# Substitutions in a minibinder against a phage XkdN-like protein

The target was a phage XkdN-like protein from Lactobacillaceae.

Target sequence: MAQVNISDFLAQNVSNEPVTEEVRFKRFKSPFIIKEITNDESDQLTKQATVRHIDKRTRQVVEQTDATKYAELLVVASVVQPNLNSAELQKSYGTMGKPVETLKKMLKFSELNELTQRVTDLVGVNNNLDEDVDTVKK

Starting binder sequence: DEYERALRRFLRYLYRVLQRSFPFDPESIRKLLRRLARAIRKHGVSAALLKRWGKFTPREAFSFLLGFMFFGGSFEPLFREFEEQ

Backbone model:
Amino acid sequence: MAQVNISDFLAQNVSNEPVTEEVRFKRFKSPFIIKEITNDESDQLTKQATVRHIDKRTRQVVEQTDATKYAELLVVASVVQPNLNSAELQKSYGTMGKPVETLKKMLKFSELNELTQRVTDLVGVNNNLDEDVDTVKK
Amino acid sequence: DEYERALRRFLRYLYRVLQRSFPFDPESIRKLLRRLARAIRKHGVSAALLKRWGKFTPREAFSFLLGFMFFGGSFEPLFREFEEQ
């Protein structure tokens, strides 16, 4: 058996193609396409959703993440098709400059709920948490 | 009482899921879970249902949390979706 070679892990020898998935809704002729989120994208979403302010009691900078804003940005960032940044698309829904609002106007509640569930699958939540859950419940 | 125990267990489980799966500080997690607890009480979720929700797989818990965060004040239809078996 050959030894593990460090060259197998070099950046030029590793695929960077994101995993994608089709999400088809009856009302739309074409499917939505969603993708996994990279670590860099995750860091940017966290920054966008984080508010900084000075705690008047301690006089220290405090950072708090707005959970709703993070969730909105995560779902929108996952959507590759349609392009939610398209000016044409945004104009058709009356939401110019607002990709999150465009998505919310485009989809019914049931469709948005399905989309968020499918994004969950790609974010990679299915790991060893099942075994940890049994331990924590005890 | 049975209701409060079921609610506490569910929220403790969700705390662990949030801590592992989302980039939130502890205070932001507690704030979210206080919002969720208020929503659960307002909707009138039963102790039996809370026990069932306490058995969510990590995927189901993540999906529930993402939906709750995403839909904000429009959580009642979301709860109905998860009330179905």
């Amino acid at each position: 058996m050959a030894q593990v070679n460090i060259s197998d892990f070099l950046a030029q020898n590793v695929s960077n193609e994101p995993v994608t998935e089709e999400v088809r809704f009856k009302r739309f002729k074409s499917p939505f396409i969603i993708k996994e989120i990279t670590n860099d994208e995750s860091d940017q979403l966290t920054k966008q959703a984080t508010v900084r302010h000075i705690d008047k009691r301690t006089r220290q900078v405090v950072e708090q993440t707005d959970a709703t804003k993070y969730a909105e940005l995560l779902v929108v960032a996952s959507v590759v098709q349609p392009n939610l940044n398209s000016a044409e698309l945004q104009k058709s829904y009356g939401t110019m400059g607002k990709p999150v609002e465009t998505l919310k106007k485009m989809l019914k509640f049931s469709e948005l709920n399905e989309l968020t569930q499918r994004v969950t699958d790609l974010v990679g939540v299915n790991n060893n948490l099942d075994e940890d859950v049994d331990t924590v419940k005890k | 009482d049975e209701y409060e125990r079921a609610l506490r267990r569910f929220l403790r489980y969700l705390y662990r899921v949030l801590q592992r799966s989302f980039p939130f500080d502890p205070e932001s997690i507690r704030k979210l879970l206080r919002r969720l607890a208020r929503a659960i009480r307002k909707h009138g979720v039963s102790a039996a249902l809370l026990k069932r929700w306490g058995k969510f797989t990590p995927r189901e818990a993540f999906s529930f949390l993402l939906g709750f965060m995403f839909f904000g004040g429009s959580f009642e239809p979301l709860f109905r979706e998860f009330e179905e078996q």

No binding was measured; all structures and effects described here were computed.

## Design 1

Introducing F to Q at position 24, S to N at 28, P to A at 58 and E to K at 81 into the starting binder sharply decreased its predicted affinity. In the parent, loop residue F24 had rested against target T65, A67 and Y70, and S28 in helix 2 had hydrogen-bonded to the backbone of target T65. The variant could not be placed reliably on the target, so the damage could not be traced to a particular contact.

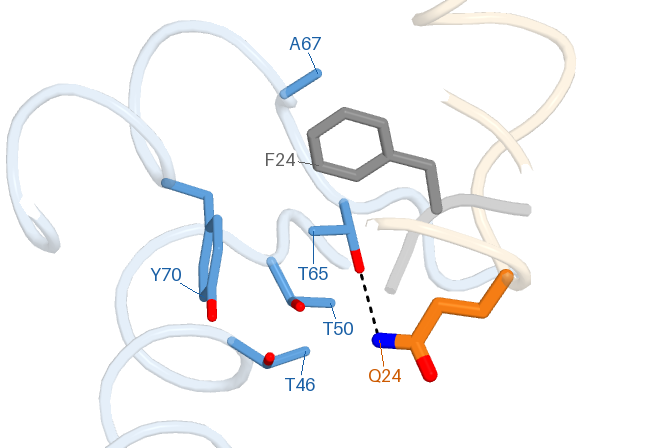
F to Q at binder position 24, near target T65, A67 and Y70, with the old side chain gray, the new one orange and target residues blue. The close-ups each come from a single predicted structure, whose polar contacts are dashed; only those that persist from model to model count as bonds in the text.

## Design 2

Taken together, F to L at position 24, L to V at 66, F to Y at 71 and E to K at 81 appeared to strongly disfavor predicted binding. In binder helix 4, the shorter V66 kept target T116 but lost A71, while Y71 kept target F109 and L112 but lost N113. Binder L24 no longer reached target Y70. Thinner packing may explain the loss, though no substitution was isolated. The starting binder remained the parent.

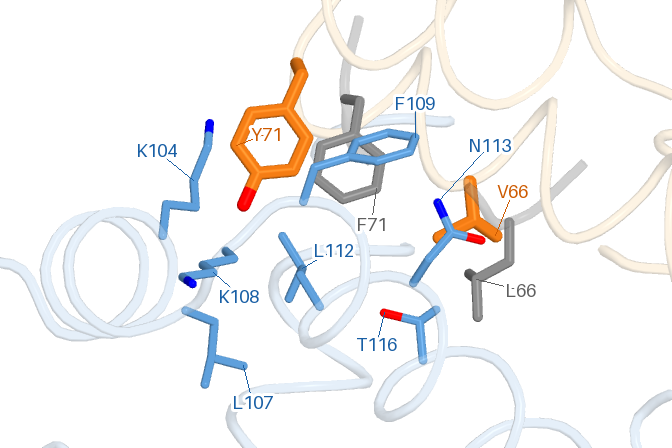
F to Y at binder position 71 and L to V at 66, with target F109, L112, N113 and T116.

## Design 3

With Y to H at position 13, P to M at 23, S to A at 63 and E to R at 81, predicted binding trailed far behind the parent's. Binder P23 had lain against target T46 and Y70, Y13 against target V133, and S63 against target T120. Removing a proline may have loosened the loop, but no dependable complex emerged to test that idea.

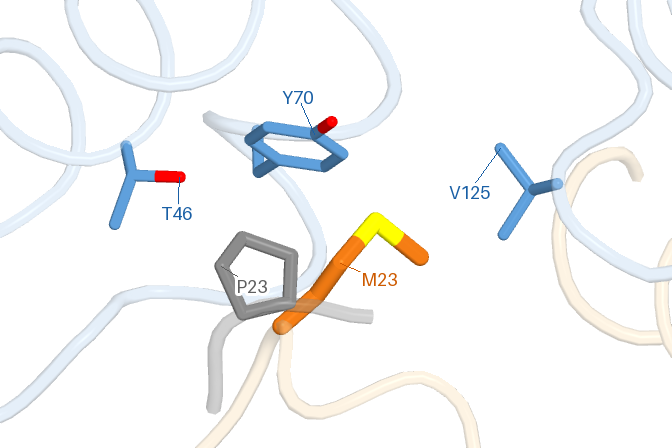
P to M at binder position 23, with target T46, Y70 and V125.

## Design 4

Introducing R to F at position 16, E to K at 27, F to S at 62 and F to S at 70 greatly decreased predicted affinity. In the parent's helix 4, F70 had filled a pocket formed by target A71, E72, V75, K104, L112 and T116, and F62 had covered target T120 and V125. Small, polar serines would be expected to leave these surfaces uncovered, although the variant's position on the target was too uncertain to confirm this.

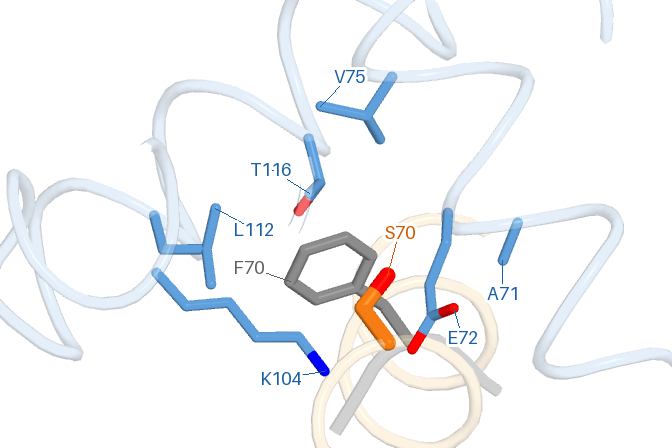
F to S at binder position 70, with target A71, E72, V75, K104, L112 and T116.

## Design 5

As a set, R to M at position 16, F to T at 24, P to I at 58 and F to Y at 70 appeared binding-neutral in the prediction. The binder shifted on the target. Its Y70 touched only E72 and L112 of the target pocket but hydrogen-bonded to T116. Binder T24 traded packing for a hydrogen bond to the target T65 backbone, and I58 extended from target L129 to D130 and V133. Gains and losses may have cancelled, and the parent was retained.

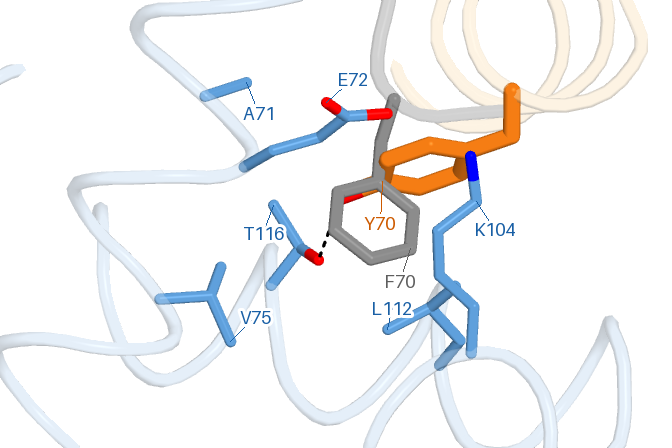
F to Y at binder position 70, with target A71, E72, V75, L112 and T116.

## Design 6

Predicted binding by the variant with G to S at position 72 fell far short of the parent's. This glycine, in the loop after binder helix 4, had made no consistent target contact, and serine only grazed target T68. The contacts did not explain the loss. Glycine can adopt backbone angles that strain other residues, so the turn may have depended on it.

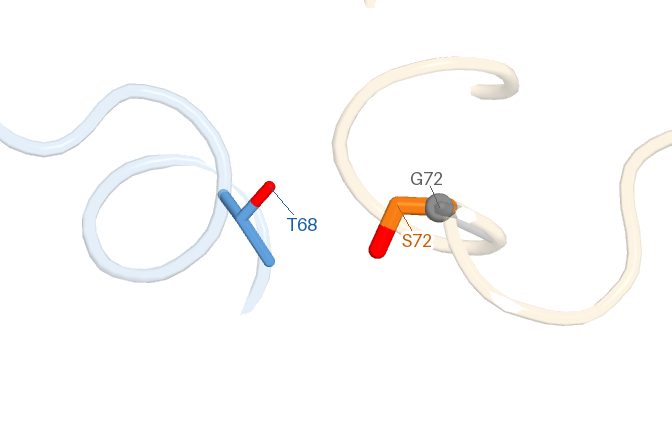
G to S at binder position 72, with target T68.

## Design 7

Introducing L to V at position 32, P to G at 58, M to I at 69 and L to F at 78 lowered predicted affinity substantially. Binder L32 and M69 had both contacted target A67. V32 withdrew from it, and I69 met target T68 and A71 instead, without the backbone hydrogen bond to T68. Binder P23 also lost target T46 and Y70. New contacts, including those of binder F78 with target F109 and N113, apparently did not compensate.

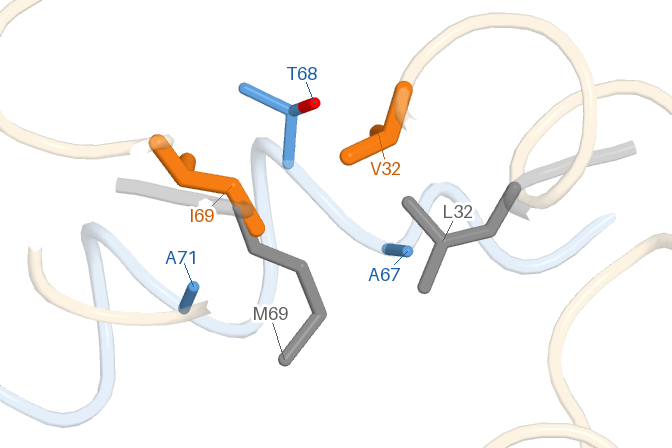
M to I at binder position 69 and L to V at 32, with target A67, T68 and A71.

## Design 8

Taken on its own, S to Q at position 28 appeared to disfavor predicted binding. Glutamine preserved the hydrogen bond to the target T65 backbone and added packing against target Q64 and T65, so the contacts offered no clear reason. A long, flexible side chain may pay more than serine to make the same bond. The starting binder was still the parent.

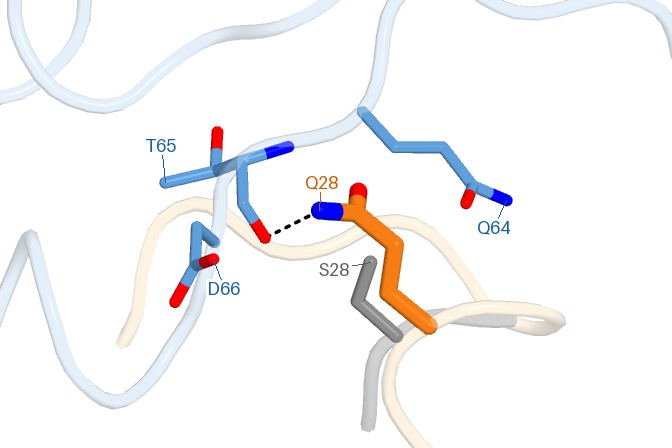
S to Q at binder position 28, with target Q64, T65 and D66.

## Design 9

With R to E at position 5, F to L at 24, F to W at 56 and F to R at 62, predicted binding surpassed the parent's. Binder R62 exchanged packing against target T120 and V125 for a salt bridge with D130, in an acidic stretch of the target. L24 kept target T65 and A67, while E5 and W56 made no lasting target contact. Elsewhere, binder D25 gained a hydrogen bond to the target T65 backbone, and L66 reached target L74 and T120.

Charge pairing and fuller packing were plausible contributors, but no substitution could be credited alone. All four were carried forward in the new parent.

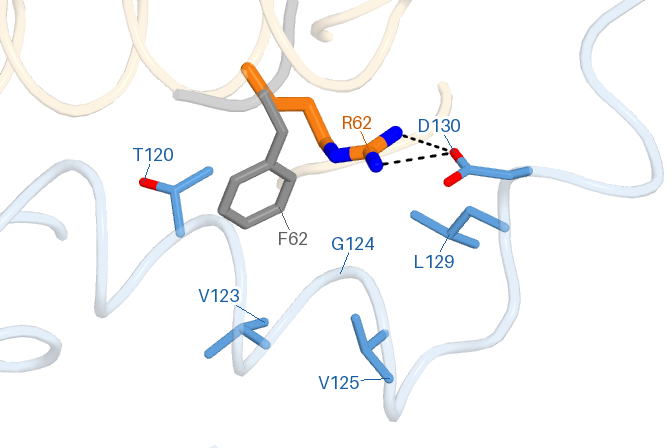
F to R at binder position 62, with target T120, V125, L129 and D130.

## Design 10

Introducing F to M at position 22, E to K at 27, L to E at 66 and E to D at 81 severely decreased predicted affinity, leaving no trustworthy arrangement of the complex. Binder L66 had sat against target A71, L74 and T120, whereas the other replaced residues had only skimmed the target. Burying a carboxylate on that largely nonpolar surface would be costly, making E66 the likeliest cause.

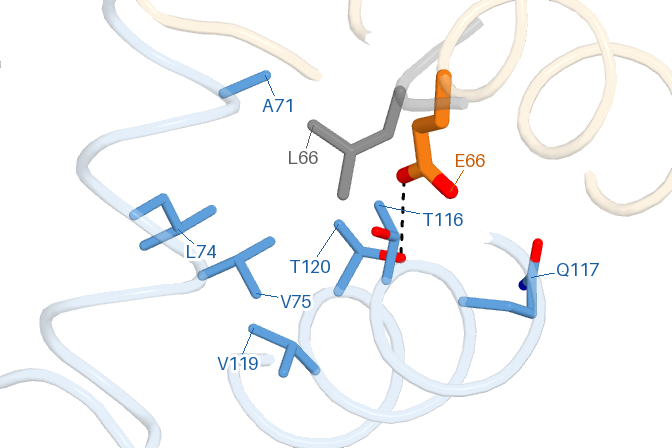
L to E at binder position 66, with target A71, L74, T116 and T120.

## Design 11

In combination, E to R at position 27, F to L at 70, F to N at 71 and L to F at 78 appeared to disfavor predicted binding. Binder L70 retained target A71, E72 and V75 and made a backbone hydrogen bond to K104, but lost L112 and T116. N71 only brushed target F109, L112 and N113, which phenylalanine had covered. The loss of these neighboring rings probably outweighed the new contact of binder R27 with target Q64.

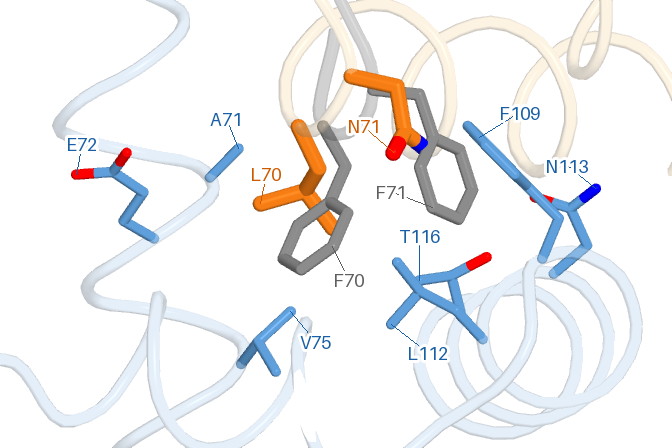
F to L at binder position 70 and F to N at 71, with target A71, V75, F109, L112 and T116.

## Design 12

The variant with F to M at position 70 lagged far behind the parent in predicted binding. Like leucine, methionine kept target A71, E72 and V75 and formed a backbone hydrogen bond to K104, but failed to reach L112 and T116. This isolated substitution suggested that hydrophobicity was not enough and that the pocket favored the breadth of an aromatic ring.

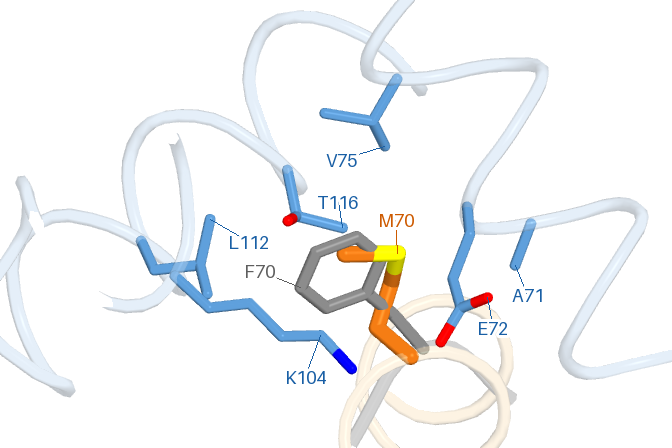
F to M at binder position 70, with target A71, E72, V75, K104, L112 and T116.

## Design 13

Introducing Y to F at position 13, S to N at 21, P to K at 23 and R to D at 35 caused a large drop in predicted affinity. Binder K23 reached target S42 and formed a salt bridge with D43, but gave up proline's packing against T46 and Y70. Binder L24 slipped off target A67, and F13 lost the contact that tyrosine had made with target K138. The new ion pair apparently could not offset a rearranged loop and these other losses.

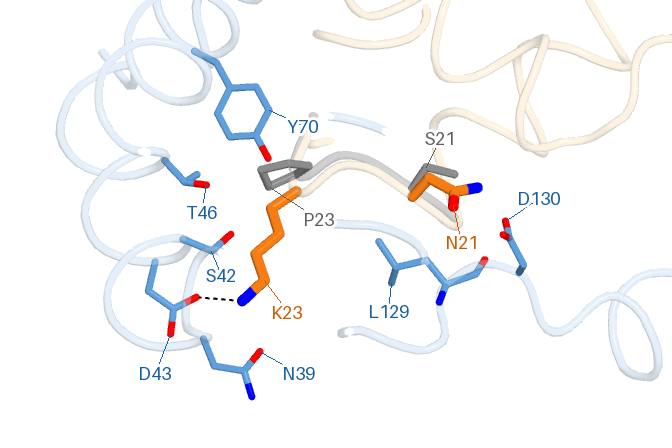
P to K at binder position 23 and S to N at 21, with target S42, D43, T46, Y70 and L129.

## Design 14

By itself, P to A at position 58 appeared neutral for predicted binding. Proline, at the start of binder helix 4, had contacted target V133, whereas alanine only grazed target E131 and T135. The V133 contact therefore seemed dispensable, and this substitution was less likely to have caused the loss in design 1. Design 9 remained the parent.

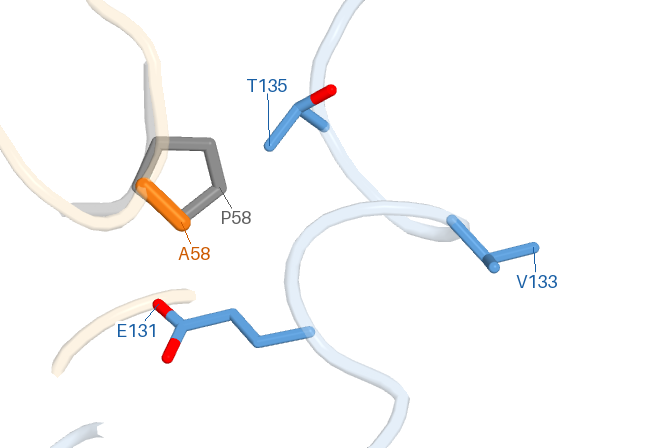
P to A at binder position 58, with target E131, V133 and T135.

## Design 15

Predicted binding by the variant with Y to W at position 13 trailed that of the parent. From binder helix 1, tyrosine had leaned against K138 at the target's C terminus, but tryptophan held no stable contact. Phenylalanine had also lost this contact in design 13, suggesting that the site favored tyrosine's shape or hydroxyl over aromatic rings in general.

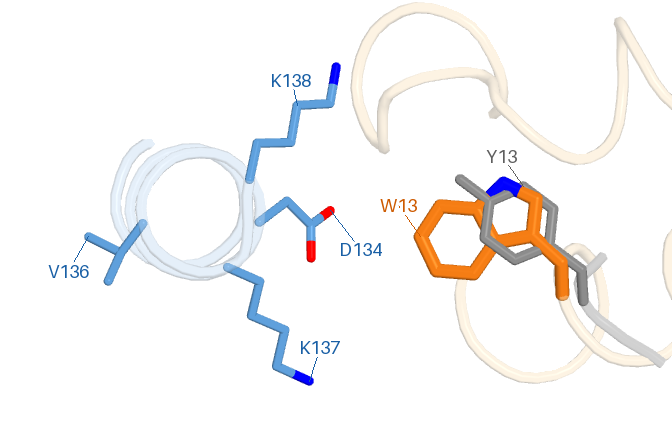
Y to W at binder position 13, with target V136, K137 and K138.

## Design 16

Introducing S to R at position 63 increased the binder's predicted affinity. In the parent, this helix 4 serine had made only glancing contact with target Q117, T120 and D121. Arginine lay along Q117 and T120 and formed a salt bridge with D121. Its long aliphatic stem and charged tip seemed to suit a surface that serine was too short to use. This design became the parent.

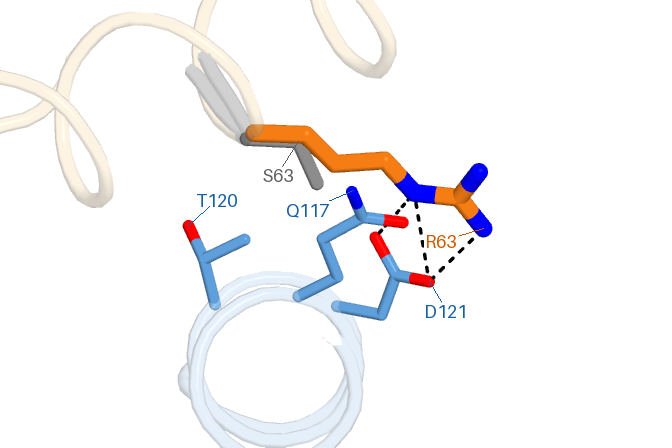
S to R at binder position 63, with target Q117, T120 and D121.

## Design 17

Together, R to G at position 12, G to R at 54, F to Y at 70 and L to Q at 78 appeared to disfavor predicted binding. Binder Y70 preserved all of phenylalanine's pocket contacts, Q78 lost only faint contact with target F109 and N113, and positions 12 and 54 stayed off the interface. The contacts thus left the outcome unexplained. A glycine within helix 1 or a partly buried hydroxyl at position 70 might have carried a cost.

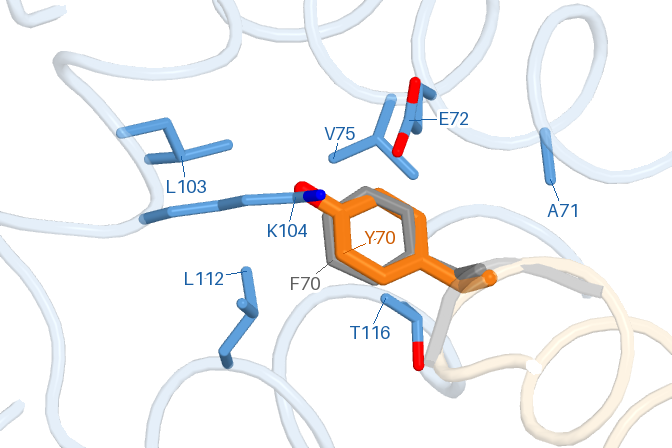
F to Y at binder position 70, with target A71, E72, V75, K104, L112 and T116.

## Design 18

With R to I at position 9, L to I at 66, F to I at 71 and F to Y at 82, predicted binding fell below the parent's. Binder I66 lost target L74, and I71 kept target F109 but lost L112 and N113. Binder Y82 gained a hydrogen bond to target Q117, while R63 lost target T120. As with valine in design 2, a beta-branched residue at position 66 seemed to fit less well than leucine, though its own effect was not isolated.

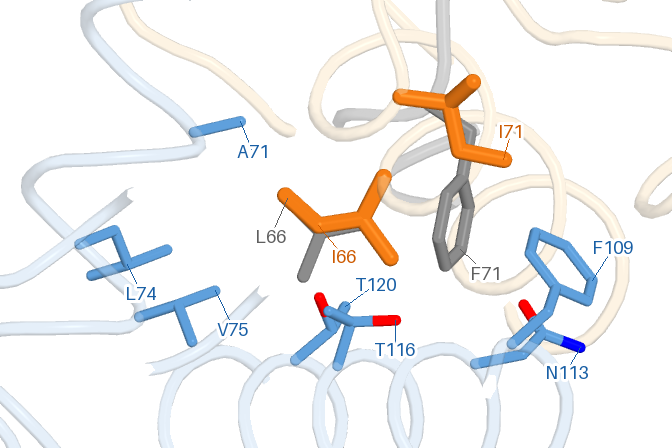
L to I at binder position 66 and F to I at 71, with target A71, L74, F109, N113 and T116.

## Design 19

Introducing R to K at position 9, S to D at 28, F to A at 70 and F to H at 82 greatly reduced predicted affinity. Binder A70 touched only A71 of the target pocket, and binder F71 moved from target F109 toward V75. D28 kept the hydrogen bond to the target T65 backbone, but binder D25 lost its own. The vacated pocket was the most likely cause, consistent with design 12. The parent was unchanged.

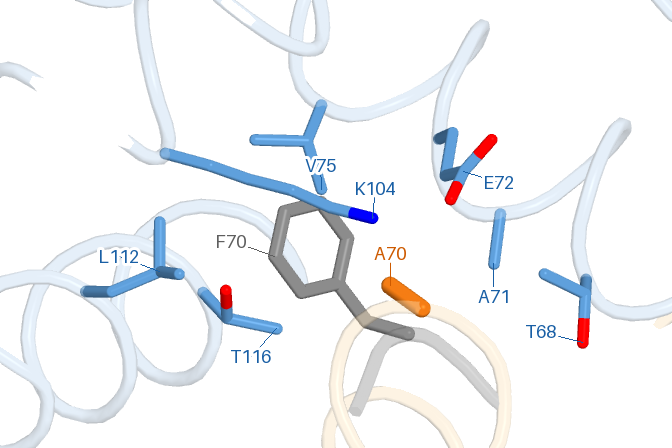
F to A at binder position 70, with target A71, E72, V75, K104, L112 and T116.

## What the predictions favored

Design 16 was the best overall, with a confidently modelled interface and predicted binding far above that of the starting binder. It carried R to E at position 5, F to L at 24, F to W at 56, F to R at 62 and S to R at 63.

Final binder sequence: DEYEEALRRFLRYLYRVLQRSFPLDPESIRKLLRRLARAIRKHGVSAALLKRWGKWTPREARRFLLGFMFFGGSFEPLFREFEEQ

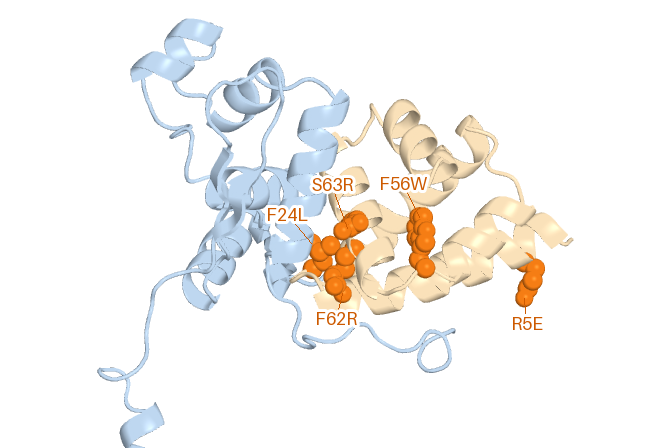
The final complex, with the target pale blue, the binder pale orange and side chains that differ from the start as orange spheres.

The predictions favored a nonpolar core on binder helix 4: F70 in the pocket between target A71, V75, L112 and T116, F71 over target F109, L112 and N113, and L66 against target A71, L74, T116 and T120. Designs with small or nonaromatic residues at position 70 all fared worse, while tyrosine there gave mixed results. The evidence for L66 and F71 came only from combined substitutions.

Beside this core, the predictions favored arginine at binder position 63, paired with target D121, the only gain isolated to one substitution. Binder R62 was part of an improved design, but in the final model it rested against target V125 without its earlier D130 salt bridge.

A second patch joined binder P23, L24, L32 and M69 to target T46, T65, A67 and Y70, with binder D25 and S28 hydrogen-bonding to the T65 backbone. The predictions favored keeping this nonpolar packing and a short serine at position 28, along with binder Y13 near the target's C terminus and G72 in the turn. They argued against emptying the aromatic pocket, placing charge or beta branching at position 66, and assuming that extra contacts would raise predicted affinity.